The target is a bacterial protein containing an ArsR-type helix-turn-helix domain. Its binding site is built from helices and combines a hydrophobic surface, rich in leucine and phenylalanine, with a group of charged side chains.

Target sequence: MNSIFKALADPTRRKVLELLRERPMTAGELADRFPVSRPTMSAHFAVLKEADLIDSLKIGTTITYQLKLTVLEDALLGFARLFSPTAEEPATPRTDPTPPQEGTTK

The starting design was an 81-residue minibinder: SEAMDRALAATYKTIAEILISLFEKENLSPKLQKKLDEIKAAFDEAEAKRDENADQHILDLLEVIYDLMVLFLEMQEERAQ

Structure prediction before any mutation:
Amino acid sequence: MNSIFKALADPTRRKVLELLRERPMTAGELADRFPVSRPTMSAHFAVLKEADLIDSLKIGTTITYQLKLTVLEDALLGFARLFSPTAEEPATPRTDPTPPQEGTTK
Amino acid sequence: SEAMDRALAATYKTIAEILISLFEKENLSPKLQKKLDEIKAAFDEAEAKRDENADQHILDLLEVIYDLMVLFLEMQEERAQ
């Protein structure tokens, strides 16, 4: 959840996701589309990768990124369920003292 | 492709509509209601411009969805006091 918020907060990262929707692209191809430094772009890729929205494949010295579109769509749709936490989840008959922290809305 | 662009835009539009509808069922504070109204206006503008630039339209819808996600966190914080 927090990783998705961080990933989507920046317009550059949203544009990277849009570009990768069309096809996989190398780190260089992506960086060339933006007027920012290569270290800055690498930080953006790391944030997107931490959120599991992109995968990387390294072949030699080249890194190619690809979008995990299903992960993105599932995260956005799953967010809507936080408005109406399901009545599920009590549970197992186990004595589990760990409180669930997600989904406690309303 | 243009077909894929339209499919993605339709998905994002649906997600935005669902989230807005859910917020409209909530009793939002005046501050958060104002933010919801602003987000709804941005959504309407994005839809009005959808034929002008398909890539920008997708980005505008994603921004609307992000703003709705932030609004949810703000609502939870107010409910937690």

The binder met the site with its first and third helices. Its Ile15, Leu19, Met69 and Phe72 were among the residues covering the target's hydrophobic surface, which included Phe5, Leu8, Leu76, Phe79 and Phe83, while its Asp5, Asp55 and Leu59 faced the target's charged region around Arg14, Glu18, Arg21 and Glu22. Every replacement below was made in the binder, on the best design so far. All structures and binding effects were calculated, and only experiments could confirm them.

The first design changed tyrosine 66 to valine in the third helix, where the ring had rested against the target's Leu8 and Ala9. It underperformed the starting design in silico. No reliable binding arrangement emerged, so the reason can only be inferred: valine is probably too short to fill the ring's place, and its branching near the backbone suits a helix poorly.

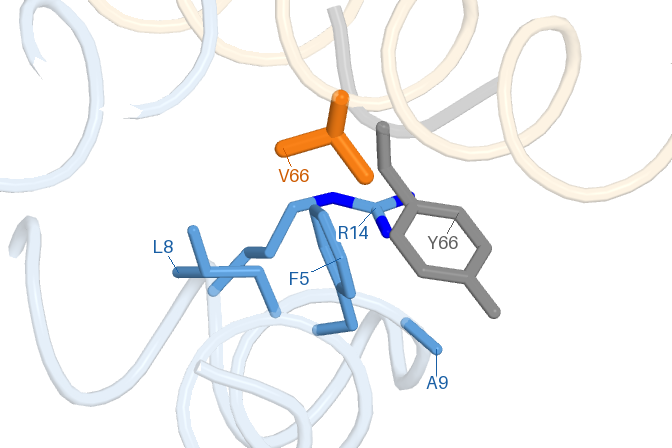
Tyrosine 66 to valine, with the old side chain in gray, the new one in orange, and the target's Phe5, Leu8, Ala9 and Arg14 in blue. Here and below, any dashes link polar atoms that lie close in one sampled model; the discussion ignores those that don't recur across predictions.

The replacement of isoleucine 58 to proline altered a third-helix residue that lay against the target's Glu18. This design was a poorer predicted binder than the start and could not be placed on the target with confidence. Proline lacks the backbone hydrogen needed for helical hydrogen bonding, so it may have distorted the helix.

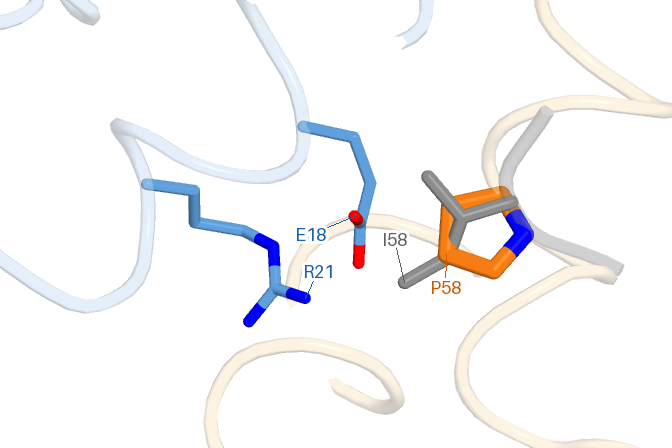
Isoleucine 58 to proline, overlaid on the earlier pose beside the target's Glu18 and Arg21.

Threonine 11 to alanine, in the first helix, was combined with valine 70 to tryptophan, in the third. The old residues had only grazed the target's Glu73 and Phe5, respectively. The calculation disfavored the pair relative to the start and gave no dependable complex. Tryptophan may have crowded the interface, but neither replacement was tested alone.

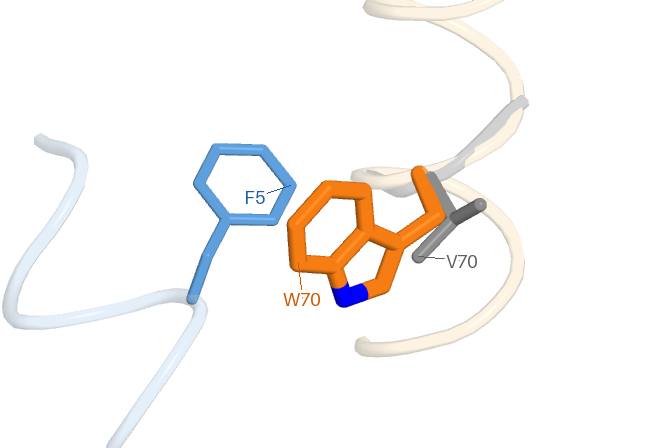
Valine 70 to tryptophan, overlaid on the earlier pose beside the target's Phe5.

Another design changed leucine 62 to phenylalanine, at a third-helix position touching the target's Leu8 and Arg14. It was predicted to bind worse than the start, and its placement was uncertain. Both side chains are hydrophobic, which suggests that the size or shape of the rigid ring was the difficulty.

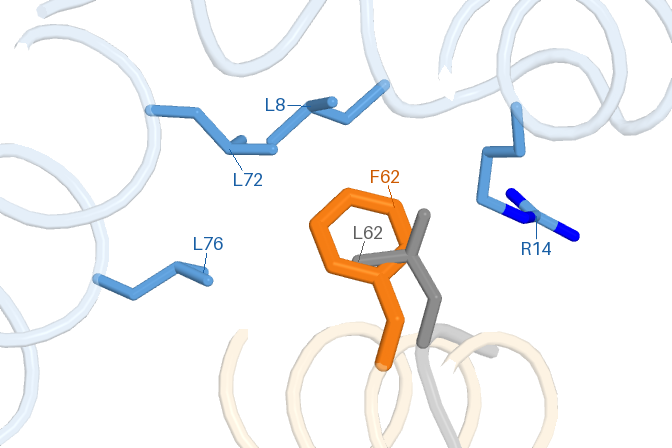
Leucine 62 to phenylalanine among the target's Leu8, Arg14, Leu72 and Leu76.

One helical turn along, isoleucine 65 to valine shortened a side chain that met the target's Leu76. The design underperformed the start in silico, leaving no trustworthy contacts to inspect. Valine is only one carbon smaller, so close packing here may have mattered, either against the target or within the binder.

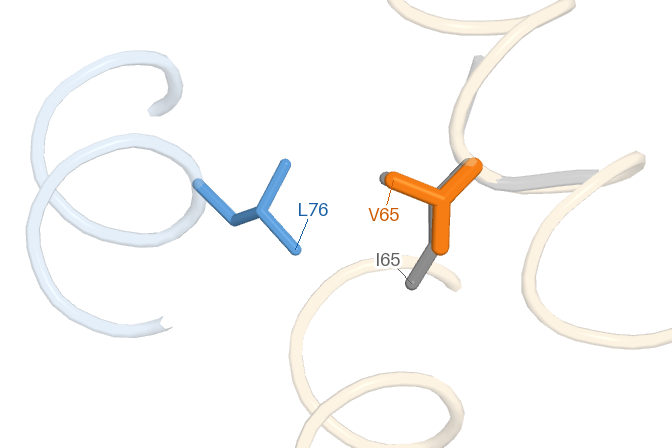
Isoleucine 65 to valine, overlaid on the earlier pose beside the target's Leu76.

Near the end of the third helix, arginine 79 to histidine replaced a residue with no consistent target contact. Predicted binding was essentially unchanged, and the starting design remained the best so far. Histidine found no lasting partner either, as expected for a position outside the interface.

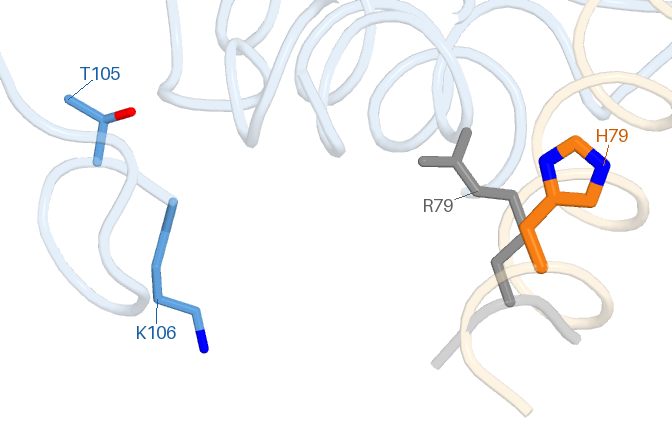
Arginine 79 to histidine, shown with the target's Thr105 and Lys106.

Aspartate 55 to lysine reversed a charge in the third helix. The aspartate had formed a salt bridge with the target's Arg21 while lying against Glu18 and close to Glu22, both negative like itself. This design outperformed the start in silico and became the best so far. Lys55 lay against the target's Glu22 and formed a salt bridge with it, although the binder's Glu26 lost contact with the target's Phe83. Exchanging repulsion for attraction probably outweighed the loss of the old bridge, a reminder to judge a charge against all its neighbors.

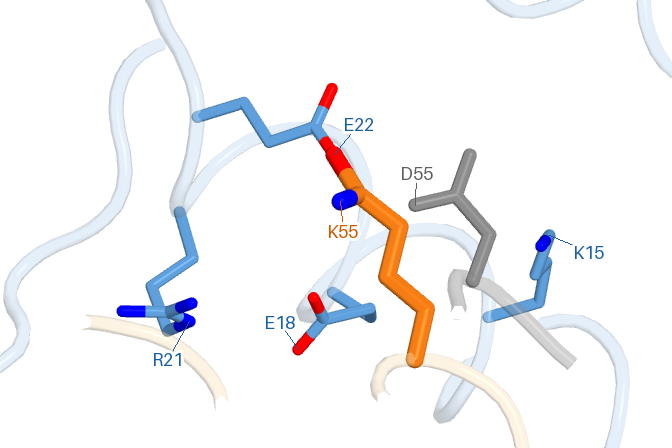
Aspartate 55 to lysine near the target's Lys15, Glu18, Arg21 and Glu22.

With Lys55 retained, leucine 8 to threonine and leucine 22 to glycine were made together in the first helix. These leucines had touched the target's Arg21 and Phe83, respectively. The calculation strongly favored the design, and both replacements were carried forward. Thr8 kept the contact with Arg21 and added a hydrogen bond to it, whereas Gly22 only brushed Phe83. Elsewhere, the binder's Ile18 reached the target's Ala80, and its Tyr66 parted from the target's Phe5. A hydroxyl group may have suited the arginine better, and removing bulk at position 22 may have let the helix settle differently, but their contributions could not be separated.

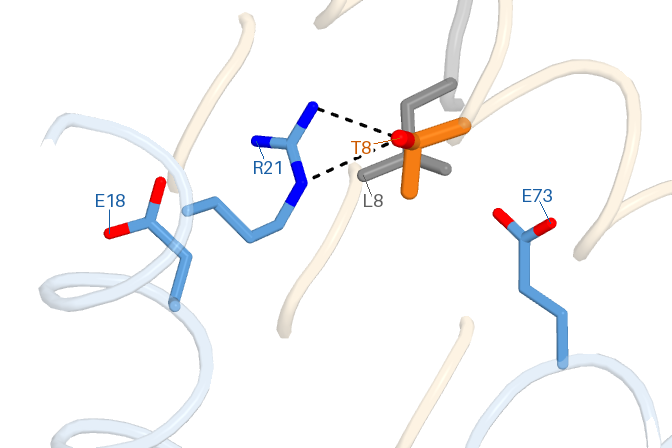
Leucine 8 to threonine near the target's Glu18, Arg21 and Glu73.

On this background, tyrosine 66 to leucine replaced the ring that still lay against the target's Leu8 and Ala9. The design was predicted to bind far worse than the best so far and had no well-defined position on the target. Leucine suits a helix well, so this result and the earlier valine result together suggest a need for tyrosine's reach or aromatic shape.

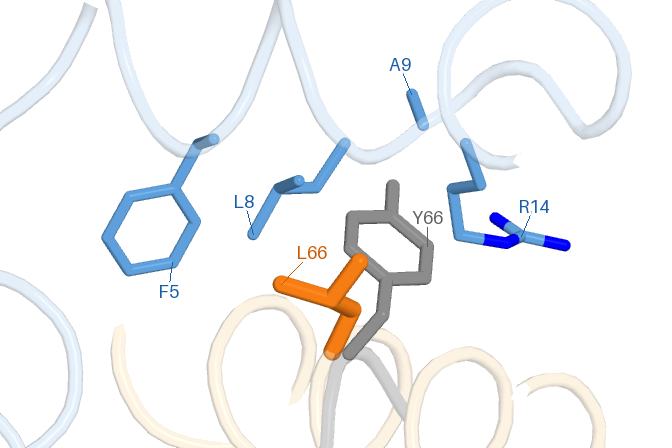
Tyrosine 66 to leucine, overlaid on the earlier pose with the target's Phe5, Leu8, Ala9 and Arg14.

Leucine 62 to tryptophan enlarged the side chain adjoining the target's Leu8 and Arg14. The result was a far poorer predicted binder than the best design so far. Trp62 nevertheless kept those contacts, reached the target's Glu18, Leu72 and Leu76, and hydrogen-bonded to Glu18. Around it, the binder's Tyr12 exchanged the target's Leu76 for Glu18, its Lys55 stopped touching Glu18, and its Asp5 lost the salt bridge to the target's Arg21. As with phenylalanine, a large ring probably disturbed the surrounding fit, which extra local contacts could not offset.

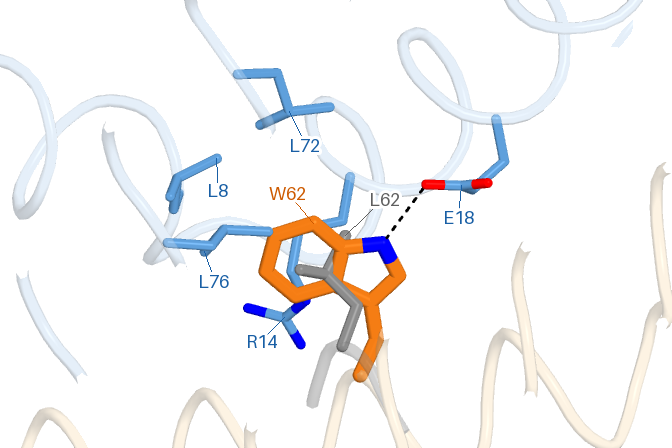
Leucine 62 to tryptophan among the target's Leu8, Arg14, Glu18, Leu72 and Leu76.

Glutamate 63 to asparagine neutralized a third-helix residue that had lain against the target's Arg14 in a salt bridge. The design was a better predicted binder and became the best so far. Asn63 scarcely reached Arg14, and the binder shifted on the target. Its Tyr12 now touched the target's Glu73 and hydrogen-bonded to both Glu73 and Arg21. The binder's Asp5 moved away from the like charge of the target's Glu22 but lost its bridge to Arg21, and the binder's Thr8 lost its hydrogen bond to that arginine. The gain probably came from this overall rearrangement more than from any contact made by asparagine.

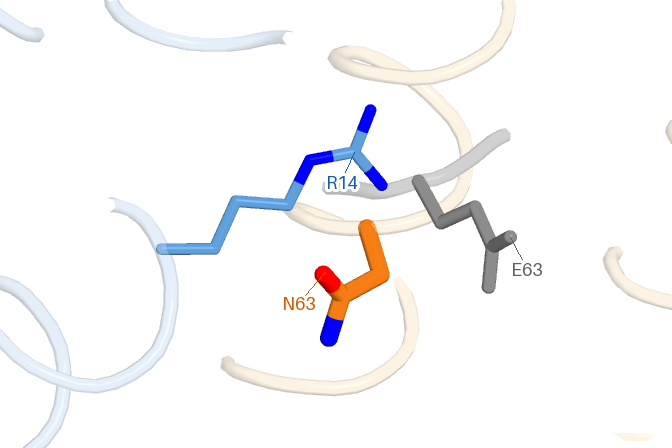
Glutamate 63 to asparagine beside the target's Arg14.

With Asn63 in place, leucine 19 to lysine changed a first-helix residue nestled against the target's Phe79, Ala80 and Phe83. The calculation strongly disfavored it and produced no credible bound arrangement. The likely cause was the cost of burying a charge against hydrophobic residues that offered no compensating partner.

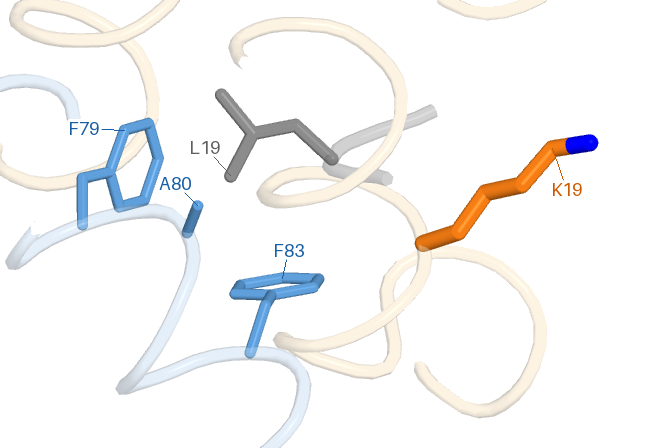
Leucine 19 to lysine, overlaid on the earlier pose with the target's Phe79, Ala80 and Phe83.

At the same position, leucine 19 to alanine was paired with leucine 73 to asparagine, which replaced a third-helix residue touching the target's Asn2, Phe5 and Lys6. This design roughly matched the best so far in silico and was not kept. Ala19 still met the target's Phe79 and Phe83, and Asn73 retained only Phe5. The binder's Thr8 regained its hydrogen bond to the target's Arg21 and its Lys55 touched Glu22, while its Tyr12 and Phe23 lost the target's Glu73 and Phe79, respectively. These gains and losses may have balanced.

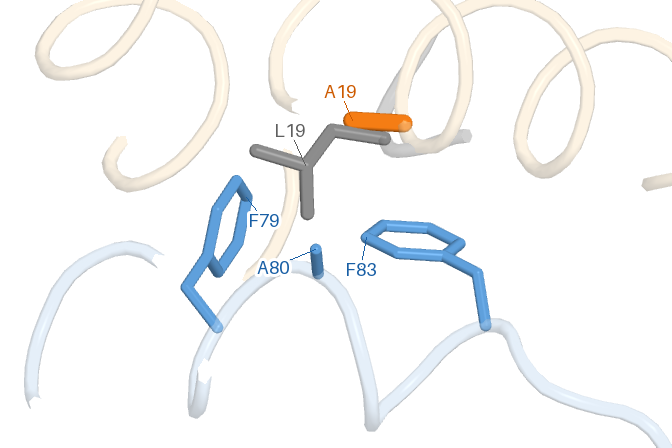
Leucine 19 to alanine beside the target's Phe79, Ala80 and Phe83.

Leucine 19 to alanine was also combined with isoleucine 58 to methionine, where the isoleucine now made only glancing contact with the target's Arg21. Predicted binding stayed about level, and the best design so far stood. Met58 rested against Arg21, and Ala19 again kept Phe79 and Phe83. The binder's Lys55 bridged to the target's Glu22, its Tyr12 no longer packed against Glu73, and the target's Phe79 gained the binder's Ile65 and Leu68 while losing Phe23. Both pairings suggest that position 19 tolerated a small nonpolar residue much better than a charged one.

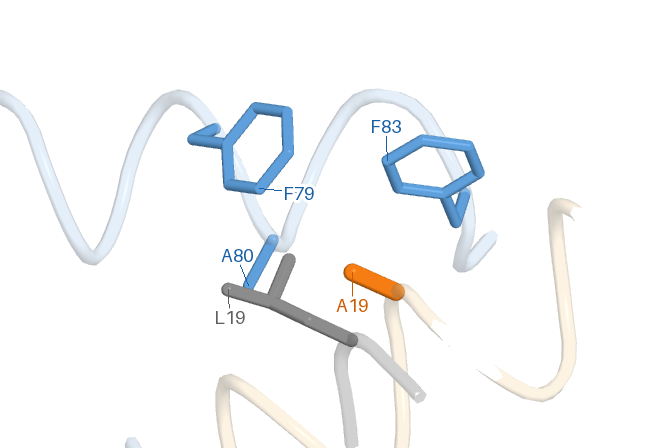
Leucine 19 to alanine in the design containing Met58, with the target's Phe79, Ala80 and Phe83.

Glutamine 76 to threonine altered a third-helix residue that just skimmed the target's Asn2. The calculation showed no clear preference, so the replacement was not retained. Thr76 made no persistent target contact, suggesting that the original touch had contributed little.

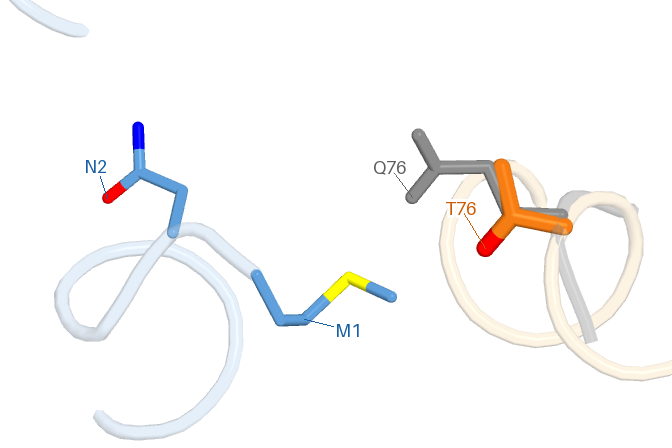
Glutamine 76 to threonine near the target's Met1 and Asn2.

Phenylalanine 72 to proline and leucine 73 to valine changed neighbors in the third helix. The phenylalanine had contacted the target's Phe5, Phe79, Leu82 and Phe83, and the leucine its Asn2, Phe5 and Lys6. The design underperformed the best so far by a wide margin in silico, and no convincing complex was obtained. Losing a well-packed ring while placing proline in a helix is a plausible explanation, although valine may also have contributed.

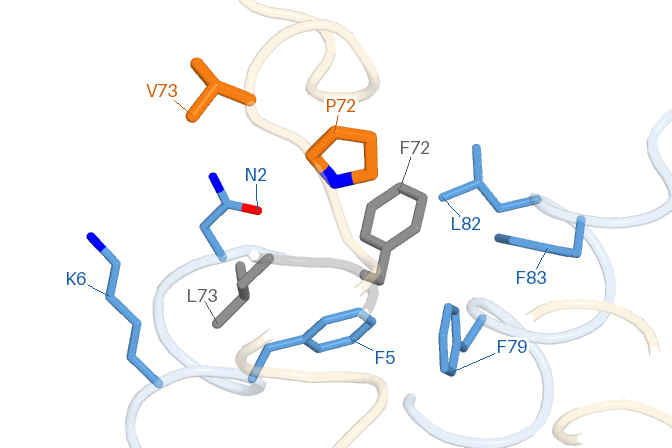
Phenylalanine 72 to proline and leucine 73 to valine, overlaid on the earlier pose with the target's Asn2, Phe5, Lys6, Phe79, Leu82 and Phe83.

The best design overall carried leucine 8 to threonine, leucine 22 to glycine, aspartate 55 to lysine and glutamate 63 to asparagine. It was predicted to bind far better than the start, with a confidently modelled interface.

Final sequence: SEAMDRATAATYKTIAEILISGFEKENLSPKLQKKLDEIKAAFDEAEAKRDENAKQHILDLLNVIYDLMVLFLEMQEERAQ

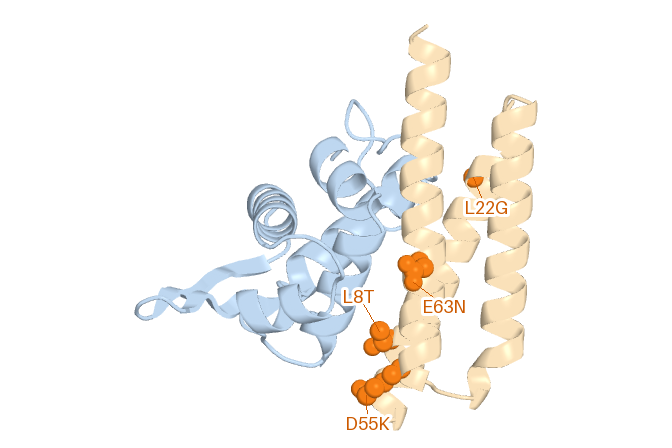
The final complex, with the target in pale blue, the binder in pale orange, and the side chains that differ from the start as orange spheres.

Against this target, the predictions favored intact helices presenting a closely fitted hydrophobic face. In the binder's first helix, Ile15, Ile18, Leu19 and Phe23 covered the target's surface from Leu76 to Phe83. In its third, Leu62, Tyr66, Met69, Val70, Phe72 and Leu73 shared that surface and extended the interface over the target's Phe5, Leu8 and Ala9. The calculation preferred leucine to larger rings at position 62, isoleucine to valine at 65, and tyrosine to smaller aliphatic residues at 66.

The target's charged residues were met by polar groups, with the binder's Tyr12 hydrogen-bonding to Arg21 and Glu73 and its Asp67 bridging to Arg14. The predictions also favored lysine over aspartate at 55, asparagine over glutamate at 63, and threonine at 8 together with glycine at 22. None of these replacements was a main contact in the final complex, so they may have acted by relieving repulsion or letting the binder seat differently. The changes to avoid, by the same predictions, were proline within the third helix, a buried charge at position 19, and added bulk or trimmed side chains at positions 62, 65 and 66.